User: How can a small helical binder cover a surface that mixes greasy side chains, clustered arginines and an exposed strand edge? The target is the toxin ParE1 from Planktotalea frisia.

Target sequence: MSSFFVSDAASLRINEIYRCTRKTWGDPQARKYILGLFDLFDQLARRERPWRVIPAEFGVQGYFTQYEKHFLFWRKRKDGGISILSILAQNMDVANHLSSDAK

Starting minibinder: MSKKKKKQLKEIEQVFSNFLNQVKLFKKSAKSGRVSPEDLEWFIIVIKYYFKKLFKLIKKLLQ

Folding the sequences together gives this model.
Amino acid sequence: MSSFFVSDAASLRINEIYRCTRKTWGDPQARKYILGLFDLFDQLARRERPWRVIPAEFGVQGYFTQYEKHFLFWRKRKDGGISILSILAQNMDVANHLSSDAK
Amino acid sequence: MSKKKKKQLKEIEQVFSNFLNQVKLFKKSAKSGRVSPEDLEWFIIVIKYYFKKLFKLIKKLLQ
């Protein structure tokens, strides 16, 4: 099992999640949420967490996994690792945001 | 060098590459003049995560 790579789009999404969570719930909770998210990336890179196939209607090939109030979208890499494509809140317009982030 | 050690070194290189991409994104924010205390706290979290991961991989290589 290889490590994970975080795309530029996903990196910006994670920073926004940190900012939002910090504003809503404070520093300790925001840090815990973000560190848990990175731990999930590691677990997925080792294939140690379940995942589902992105529904075809979203027009993006890959997989998704739920993390708390977010959906994590990712793809397998040829080197055996994974690429994190996006992380979107469950109330967001996934179809539009995912296709833009996955480019 | 053994096949196992070559794979472990490749993992270390990949983690370094991913970290450097995060540094590049942070530099982009800094050049725009929009580095807030929150951005610095974010970057500290990123640094701590990647260095902890690198140290674990290096320890593994020495076994």
């Amino acid at each position: 099992m290889s490590s994970f790579f975080v795309s530029d789009a996903a990196s910006l999404r994670i920073n926004e999640i940190y900012r939002c969570t910090r504003k809503t719930w404070g520093d300790p909770q925001a840090r815990k949420y973000i560190l848990g998210l990175f731990d999930l990336f590691d677990q997925l890179a080792r294939r140690e967490r379940p995942w589902r196939v992105i529904p075809a209607e979203f027009g993006v090939q890959g997989y998704f996994t739920q993390y708390e109030k977010h959906f994590l979208f990712w793809r397998k890499r040829k080197d055996g690792g994974i690429s994190i494509l996006s992380i979107l809140a469950q109330n967001m317009d996934v179809a539009n945001h995912l296709s833009s982030d996955a480019k | 060098m053994s096949k196992k050690k070559k794979k472990q070194l490749k993992e270390i290189e990949q983690v370094f590459s991913n970290f450097l991409n995060q540094v590049k994104l942070f530099k982009k924010s800094a050049k725009s003049g929009r580095v807030s205390p929150e951005d610095l706290e974010w970057f500290i979290i990123v640094i701590k995560y990647y260095f902890k991961k690198l140290f674990k991989l290096i320890k593994k290589l020495l076994q």

Model: It has to bury nonpolar surface without stranding polar groups. The binder's first helix runs along the target's Phe4 to Val6 strand and past Asp8, while its second faces Tyr18, Arg19, Arg22, Ile34 and Phe38. All structures and binding changes here are computed predictions, not laboratory measurements.

User: Binder Glu41 forms a salt bridge with target Arg22 but lies near the like-charged Asp27. What does E41M do?

Model: Predicted binding is weaker, and the variant has no reliable docked position. Methionine may not make up for the lost salt bridge in these surroundings.

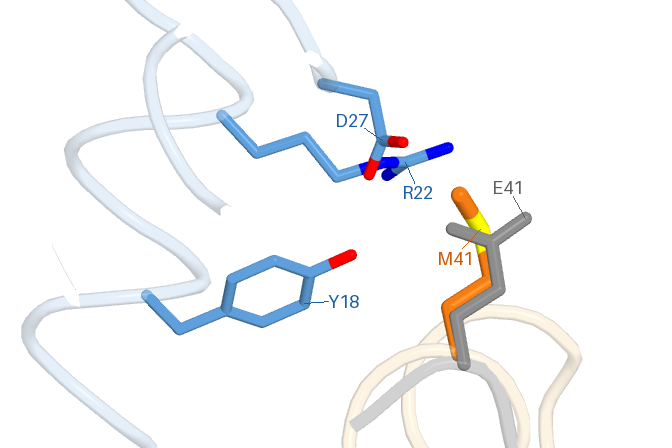
E41M near target Tyr18, Arg22 and Asp27, with the old side chain gray, the new one orange and target residues blue. Each close-up shows one of several predicted models, with close polar atoms joined by dashes; the discussion ignores those that don't recur across predictions.

User: What about E11K+L25V+E38Y? Binder Glu11 grazes target Ser2, Leu25 rests against target Asp8, and Glu38 pairs with target Arg19 and Arg22.

Model: This variant is predicted to bind worse. Its placement is uncertain, and the loss cannot be assigned to any one substitution.

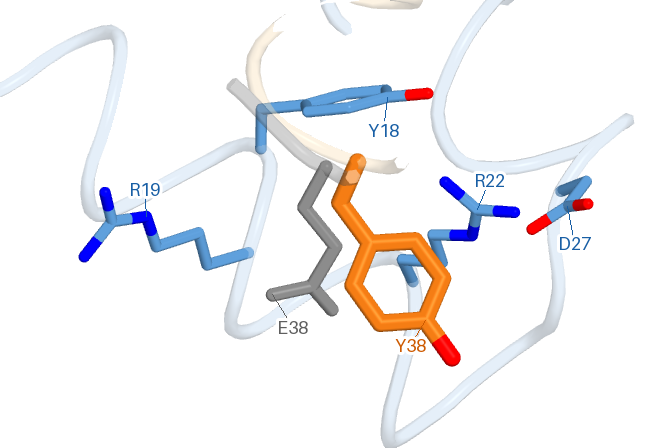
E38Y with target Tyr18, Arg19, Arg22 and Asp27.

User: Binder Tyr50 only brushes target Phe4, Val6 and Phe38. How does Y50F fare?

Model: Predicted binding is essentially unchanged. The new ring packs against target Phe4, and the hydroxyl seems dispensable.

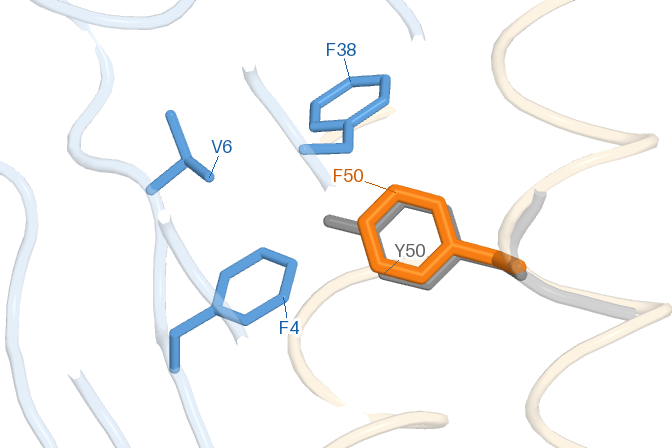
Y50F with target Phe4, Val6 and Phe38.

User: Binder Asn18 hydrogen-bonds to the backbone of target Phe4 and Val6 and leans on Phe5. What happens with N18M?

Model: Predicted binding is reduced, with no trustworthy pose. An amide can both donate and accept hydrogen bonds along a strand edge, so methionine probably leaves that backbone unsatisfied.

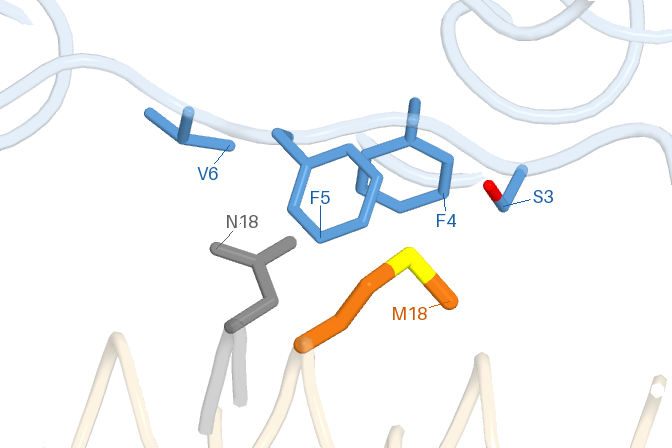
N18M beside target Ser3, Phe4, Phe5 and Val6.

User: Binder Asp39 makes a salt bridge with target Arg19. And D39E?

Model: It is inferior by the score, and no dependable complex emerges. The charge is the same, so the extra methylene may put the carboxylate in a less useful place.

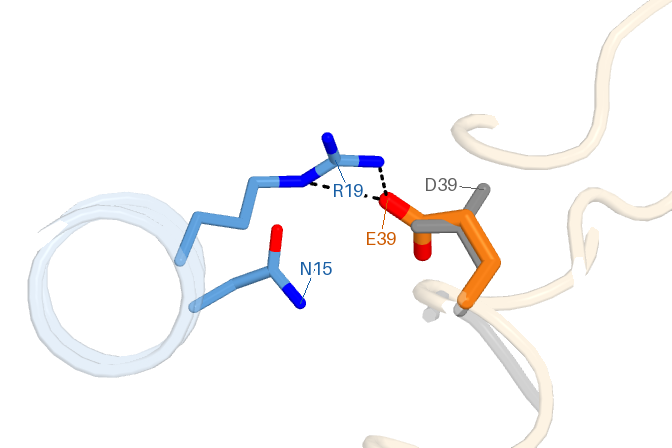
D39E with target Asn15 and Arg19.

User: Consider E11K+E38K+I45V. Binder Glu11 is near target Ser2, Glu38 pairs with the target's Arg19 and Arg22, and Ile45 packs against target Tyr18 and Arg31.

Model: Predicted binding is about the same. Binder Lys11 skims target Met1, Lys38 lies against Arg22 despite their like charges, and Val45 meets Arg31, Ile34 and Leu35. The binder's first helix loses some hydrogen bonds but gains packing on target Val6 and a salt bridge from Lys28 to target Asp8. Gains and losses may cancel.

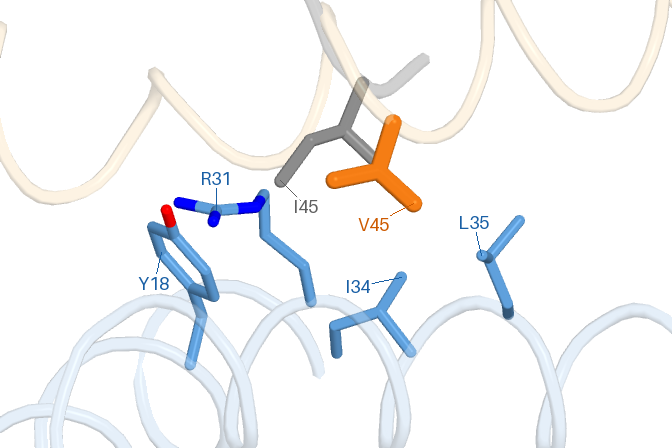
I45V with target Tyr18, Arg31, Ile34 and Leu35.

User: What does I45L do at that same position, where isoleucine touches target Tyr18 and Arg31?

Model: Predicted binding is stronger, making this the best design so far. Leucine keeps both contacts and also reaches target Ile34 and Leu35. Branching farther from the backbone probably lets it span the whole patch. Binder Tyr49 also gains target Leu35, and binder Lys24 now pairs with target Asp8.

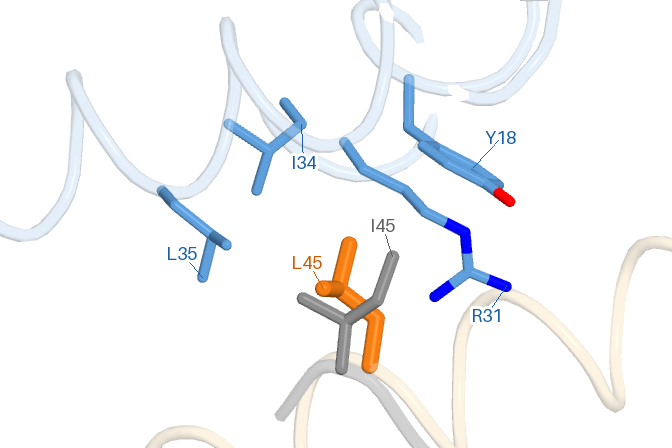
I45L amid target Tyr18, Arg31, Ile34 and Leu35.

User: Given that salt bridge from binder Lys24 to target Asp8, what comes of K24R?

Model: The variant is predicted to bind better, and Arg24 is carried forward. The bridge persists, while binder Asn21 loses its hydrogen bond to Asp8. Arginine's flat guanidinium may fit the carboxylate better, though the contacts alone do not establish this.

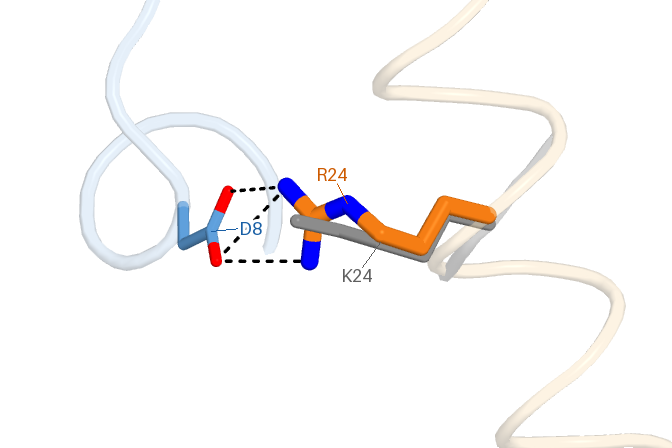
K24R facing target Asp8.

User: Binder Leu25 also lies against target Asp8. How does L25V do alone?

Model: Predicted binding is much weaker, without a credible pose. Valine is shorter and branches next to the backbone, which may disturb the packing or the helix. It could also explain the loss with E11K+L25V+E38Y.

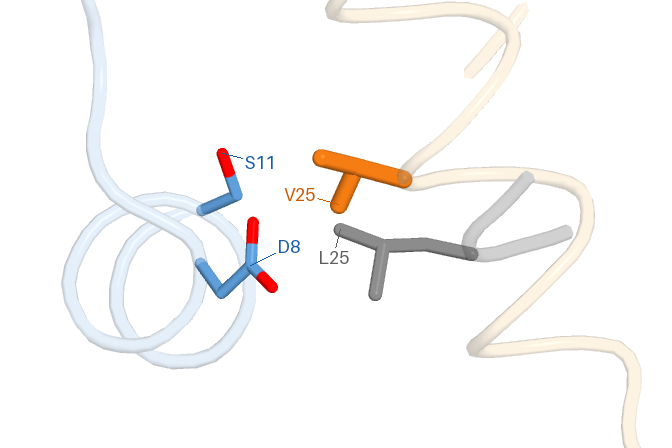
L25V near target Asp8 and Ser11.

User: And L25I, in place of the same leucine on target Asp8?

Model: It is far inferior by the score. Isoleucine still touches Asp8, but binder Gln14 loses its packing against target Phe4 and Phe5. Since isoleucine matches leucine in size and shares valine's early branch, shape is the likelier problem in both variants.

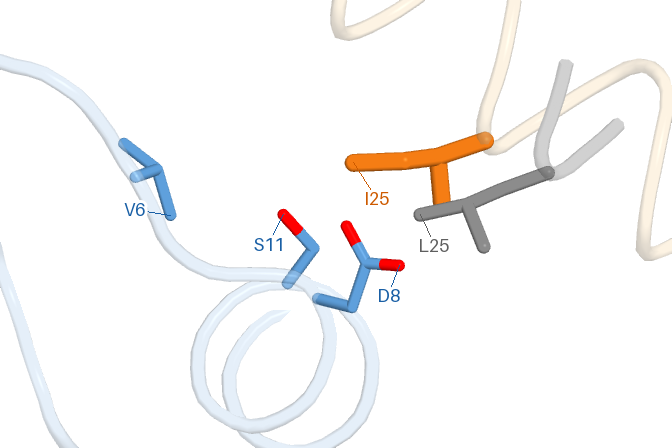
L25I with target Val6, Asp8 and Ser11.

User: Binder Glu38 both packs and pairs with target Arg19 and Arg22. What is the effect of E38L?

Model: Predicted binding holds about level. Leucine packs against target Tyr18 and both arginines, and binder Glu41 gains a hydrogen bond to Tyr18. Either these contacts replace the salt bridges or the bridges contribute little.

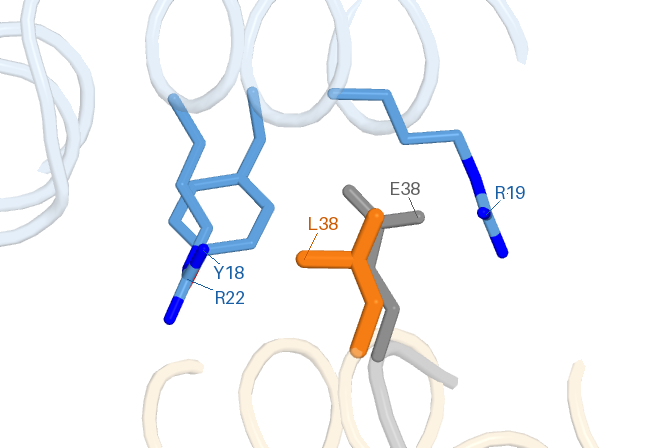
E38L with target Tyr18, Arg19 and Arg22.

User: Binder Gln14 now sits on target Ser3, Phe4 and Phe5. What about Q14I?

Model: Predicted binding is improved, so Ile14 joins the best design so far. It packs against target Ser3 and Phe5, and a hydrocarbon plausibly suits the aromatic ring better than an amide. Binder Glu11 gains a hydrogen bond to the target Met1 backbone, and binder Lys10 meets target Asp79, though it also approaches the like-charged Arg77.

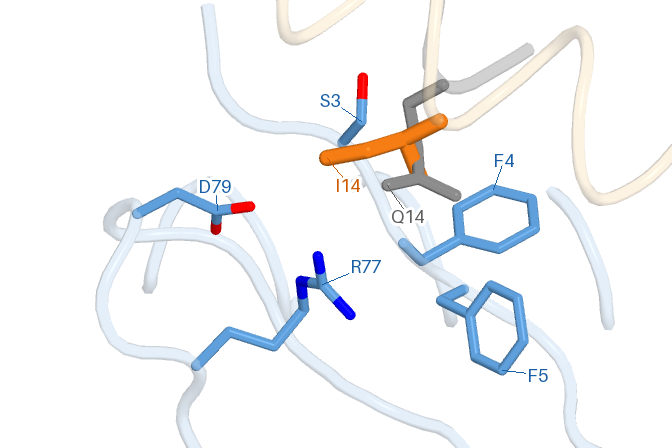
Q14I with target Ser3, Phe4, Phe5, Arg77 and Asp79.

User: In this design, binder Asp39 makes only glancing contact with target Arg19. How does D39T turn out?

Model: It is predicted to bind much worse. Threonine hydrogen-bonds to target Asn15, but the binder shifts, and its Lys10 and Glu11 lose the contacts just gained. Taken with D39E, this suggests that a short carboxylate helps position the binder, although aspartate's faint contact hardly explains so large a loss.

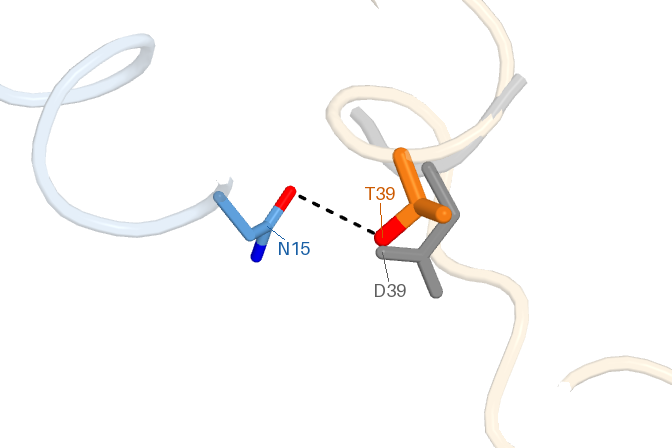
D39T near target Asn15, with the old binder superimposed on the new pose.

User: Binder Ser17 is just within reach of target Phe5. What does S17E give?

Model: There is no real change in predicted binding. Glutamate packs against Phe5, but binder Asn18 loses its packing on target Val6, perhaps an even trade.

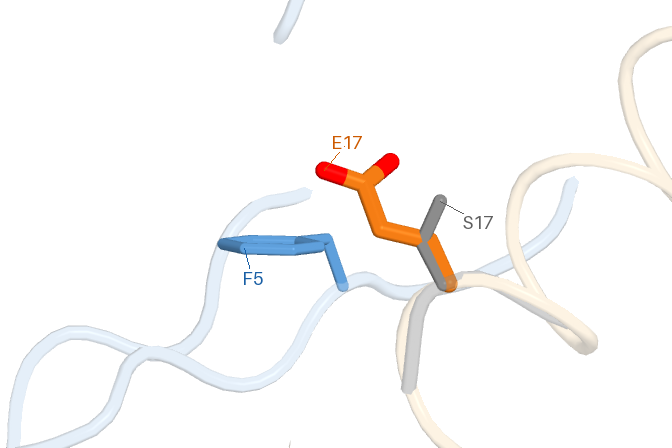
S17E beside target Phe5.

User: Binder Lys53 forms a salt bridge with target Asp42. What follows from K53L?

Model: The two designs are comparable by the score. Leucine packs against target Phe4, and binder Tyr49 swaps its hydrogen bond to target Asp42 for one to the Phe38 backbone. Nonpolar contact apparently can stand in for the charge pair.

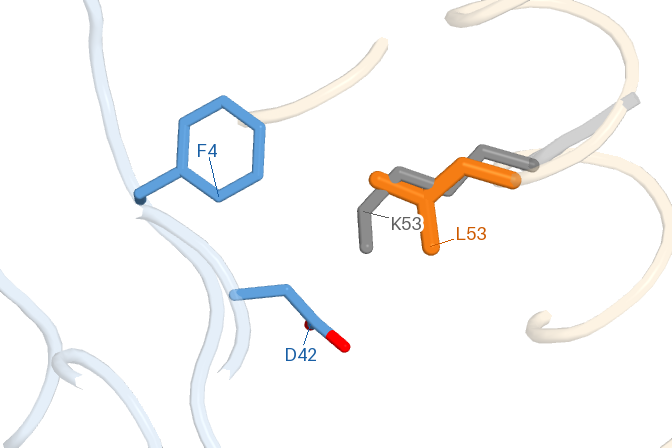
K53L with target Phe4 and Asp42.

User: What does E38P do to the binder glutamate that pairs with target Arg19 and Arg22?

Model: Predicted binding stays much the same. Proline packs against Arg22, and binder Glu41 again hydrogen-bonds to target Tyr18. This position is near the start of the helix, where proline is often tolerated, and its salt bridges again look replaceable.

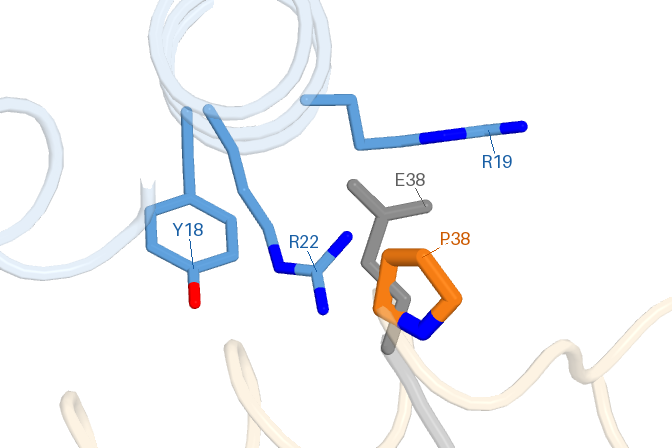
E38P with target Tyr18, Arg19 and Arg22.

User: What about E38D+E41L+W42F? Binder Glu38 pairs with target Arg19 and Arg22, Glu41 pairs with Arg22 near target Asp27, and Trp42 covers target Ile14, Asn15, Tyr18 and Ile34.

Model: This variant is superior by the score, and all three substitutions are kept. Binder Asp38 touches target Arg19 and pairs with Arg22, Leu41 packs against target Tyr18 and Arg22, and Phe42 retains the tryptophan's partners except Ile34. Binder Asp39 gains a hydrogen bond to target Asn15, while binder Glu11 loses some contacts.

The set may fit more snugly around target Tyr18 while removing an acid near Asp27. No substitution can take the credit alone, and E41M warns that a nonpolar residue at binder position 41 is not sufficient.

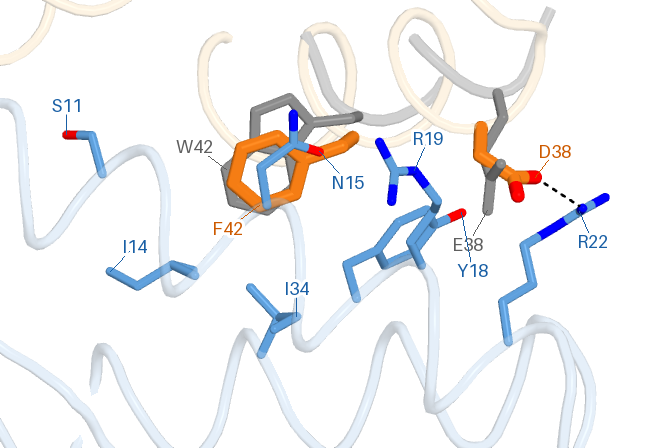
W42F and E38D with target Ser11, Ile14, Asn15, Tyr18, Arg19, Arg22 and Ile34.

User: Binder Val15 has no persistent contact with the target. What happens with V15T?

Model: Predicted binding is effectively unchanged, so valine stays. Threonine makes no lasting contact either, which probably explains the indifference, although binder Glu11 regains packing against target Ser3.

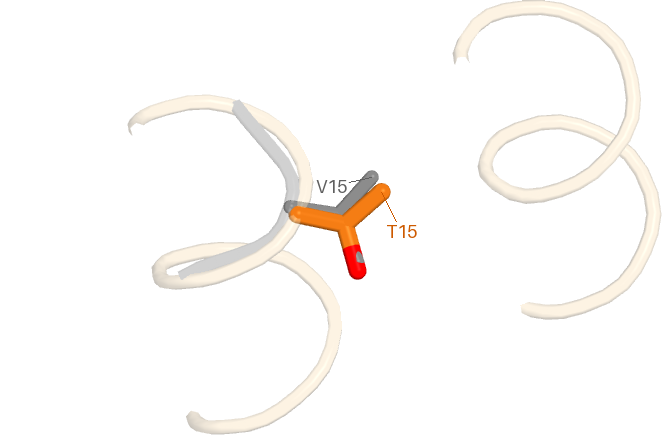
V15T, with no target residue near enough to draw.

User: Which design is best overall?

Model: The one carrying Q14I+K24R+E38D+E41L+W42F+I45L. It is predicted to bind far better than the starting design, with a confidently modelled interface.

Final sequence: MSKKKKKQLKEIEIVFSNFLNQVRLFKKSAKSGRVSPDDLLFFILVIKYYFKKLFKLIKKLLQ

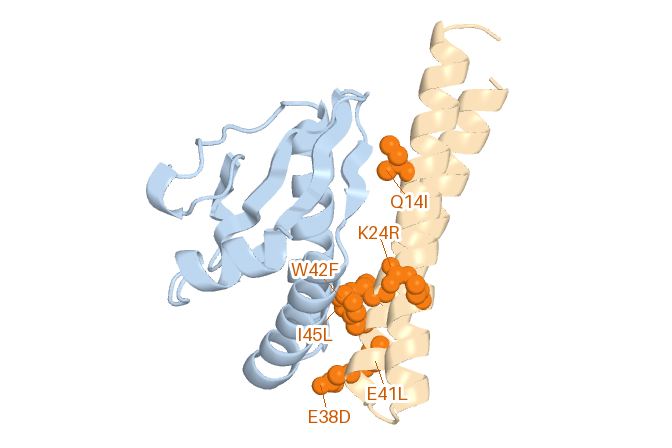
The final complex, with the target pale blue, the binder pale orange and side chains that differ from the start as orange spheres.

User: What does this target want from a binder?

Model: On the binder's first helix, the predictions favor nonpolar Ile14 against target Phe5, the Asn18 amide along the target's strand backbone, and Arg24 and Leu25 at target Asp8.

On the second helix, they favor Leu45 spanning target Tyr18, Arg31, Ile34 and Leu35, and the short acid Asp39 beside target Asn15 and Arg19. Binder Asp38, Leu41 and Phe42 are supported as a set around target Tyr18 and Arg22. Binder Tyr49 covers target Phe4, Leu35 and Phe38, though no variant tests it. Positions 15, 17, 38, 50 and 53 of the binder tolerate the single substitutions tried.

The predictions argue against methionine at binder position 18 or on its own at 41, valine or isoleucine at 25, and glutamate or threonine at 39. At this site, they often depend on a side chain's length and branching even when its charge or greasiness stays the same.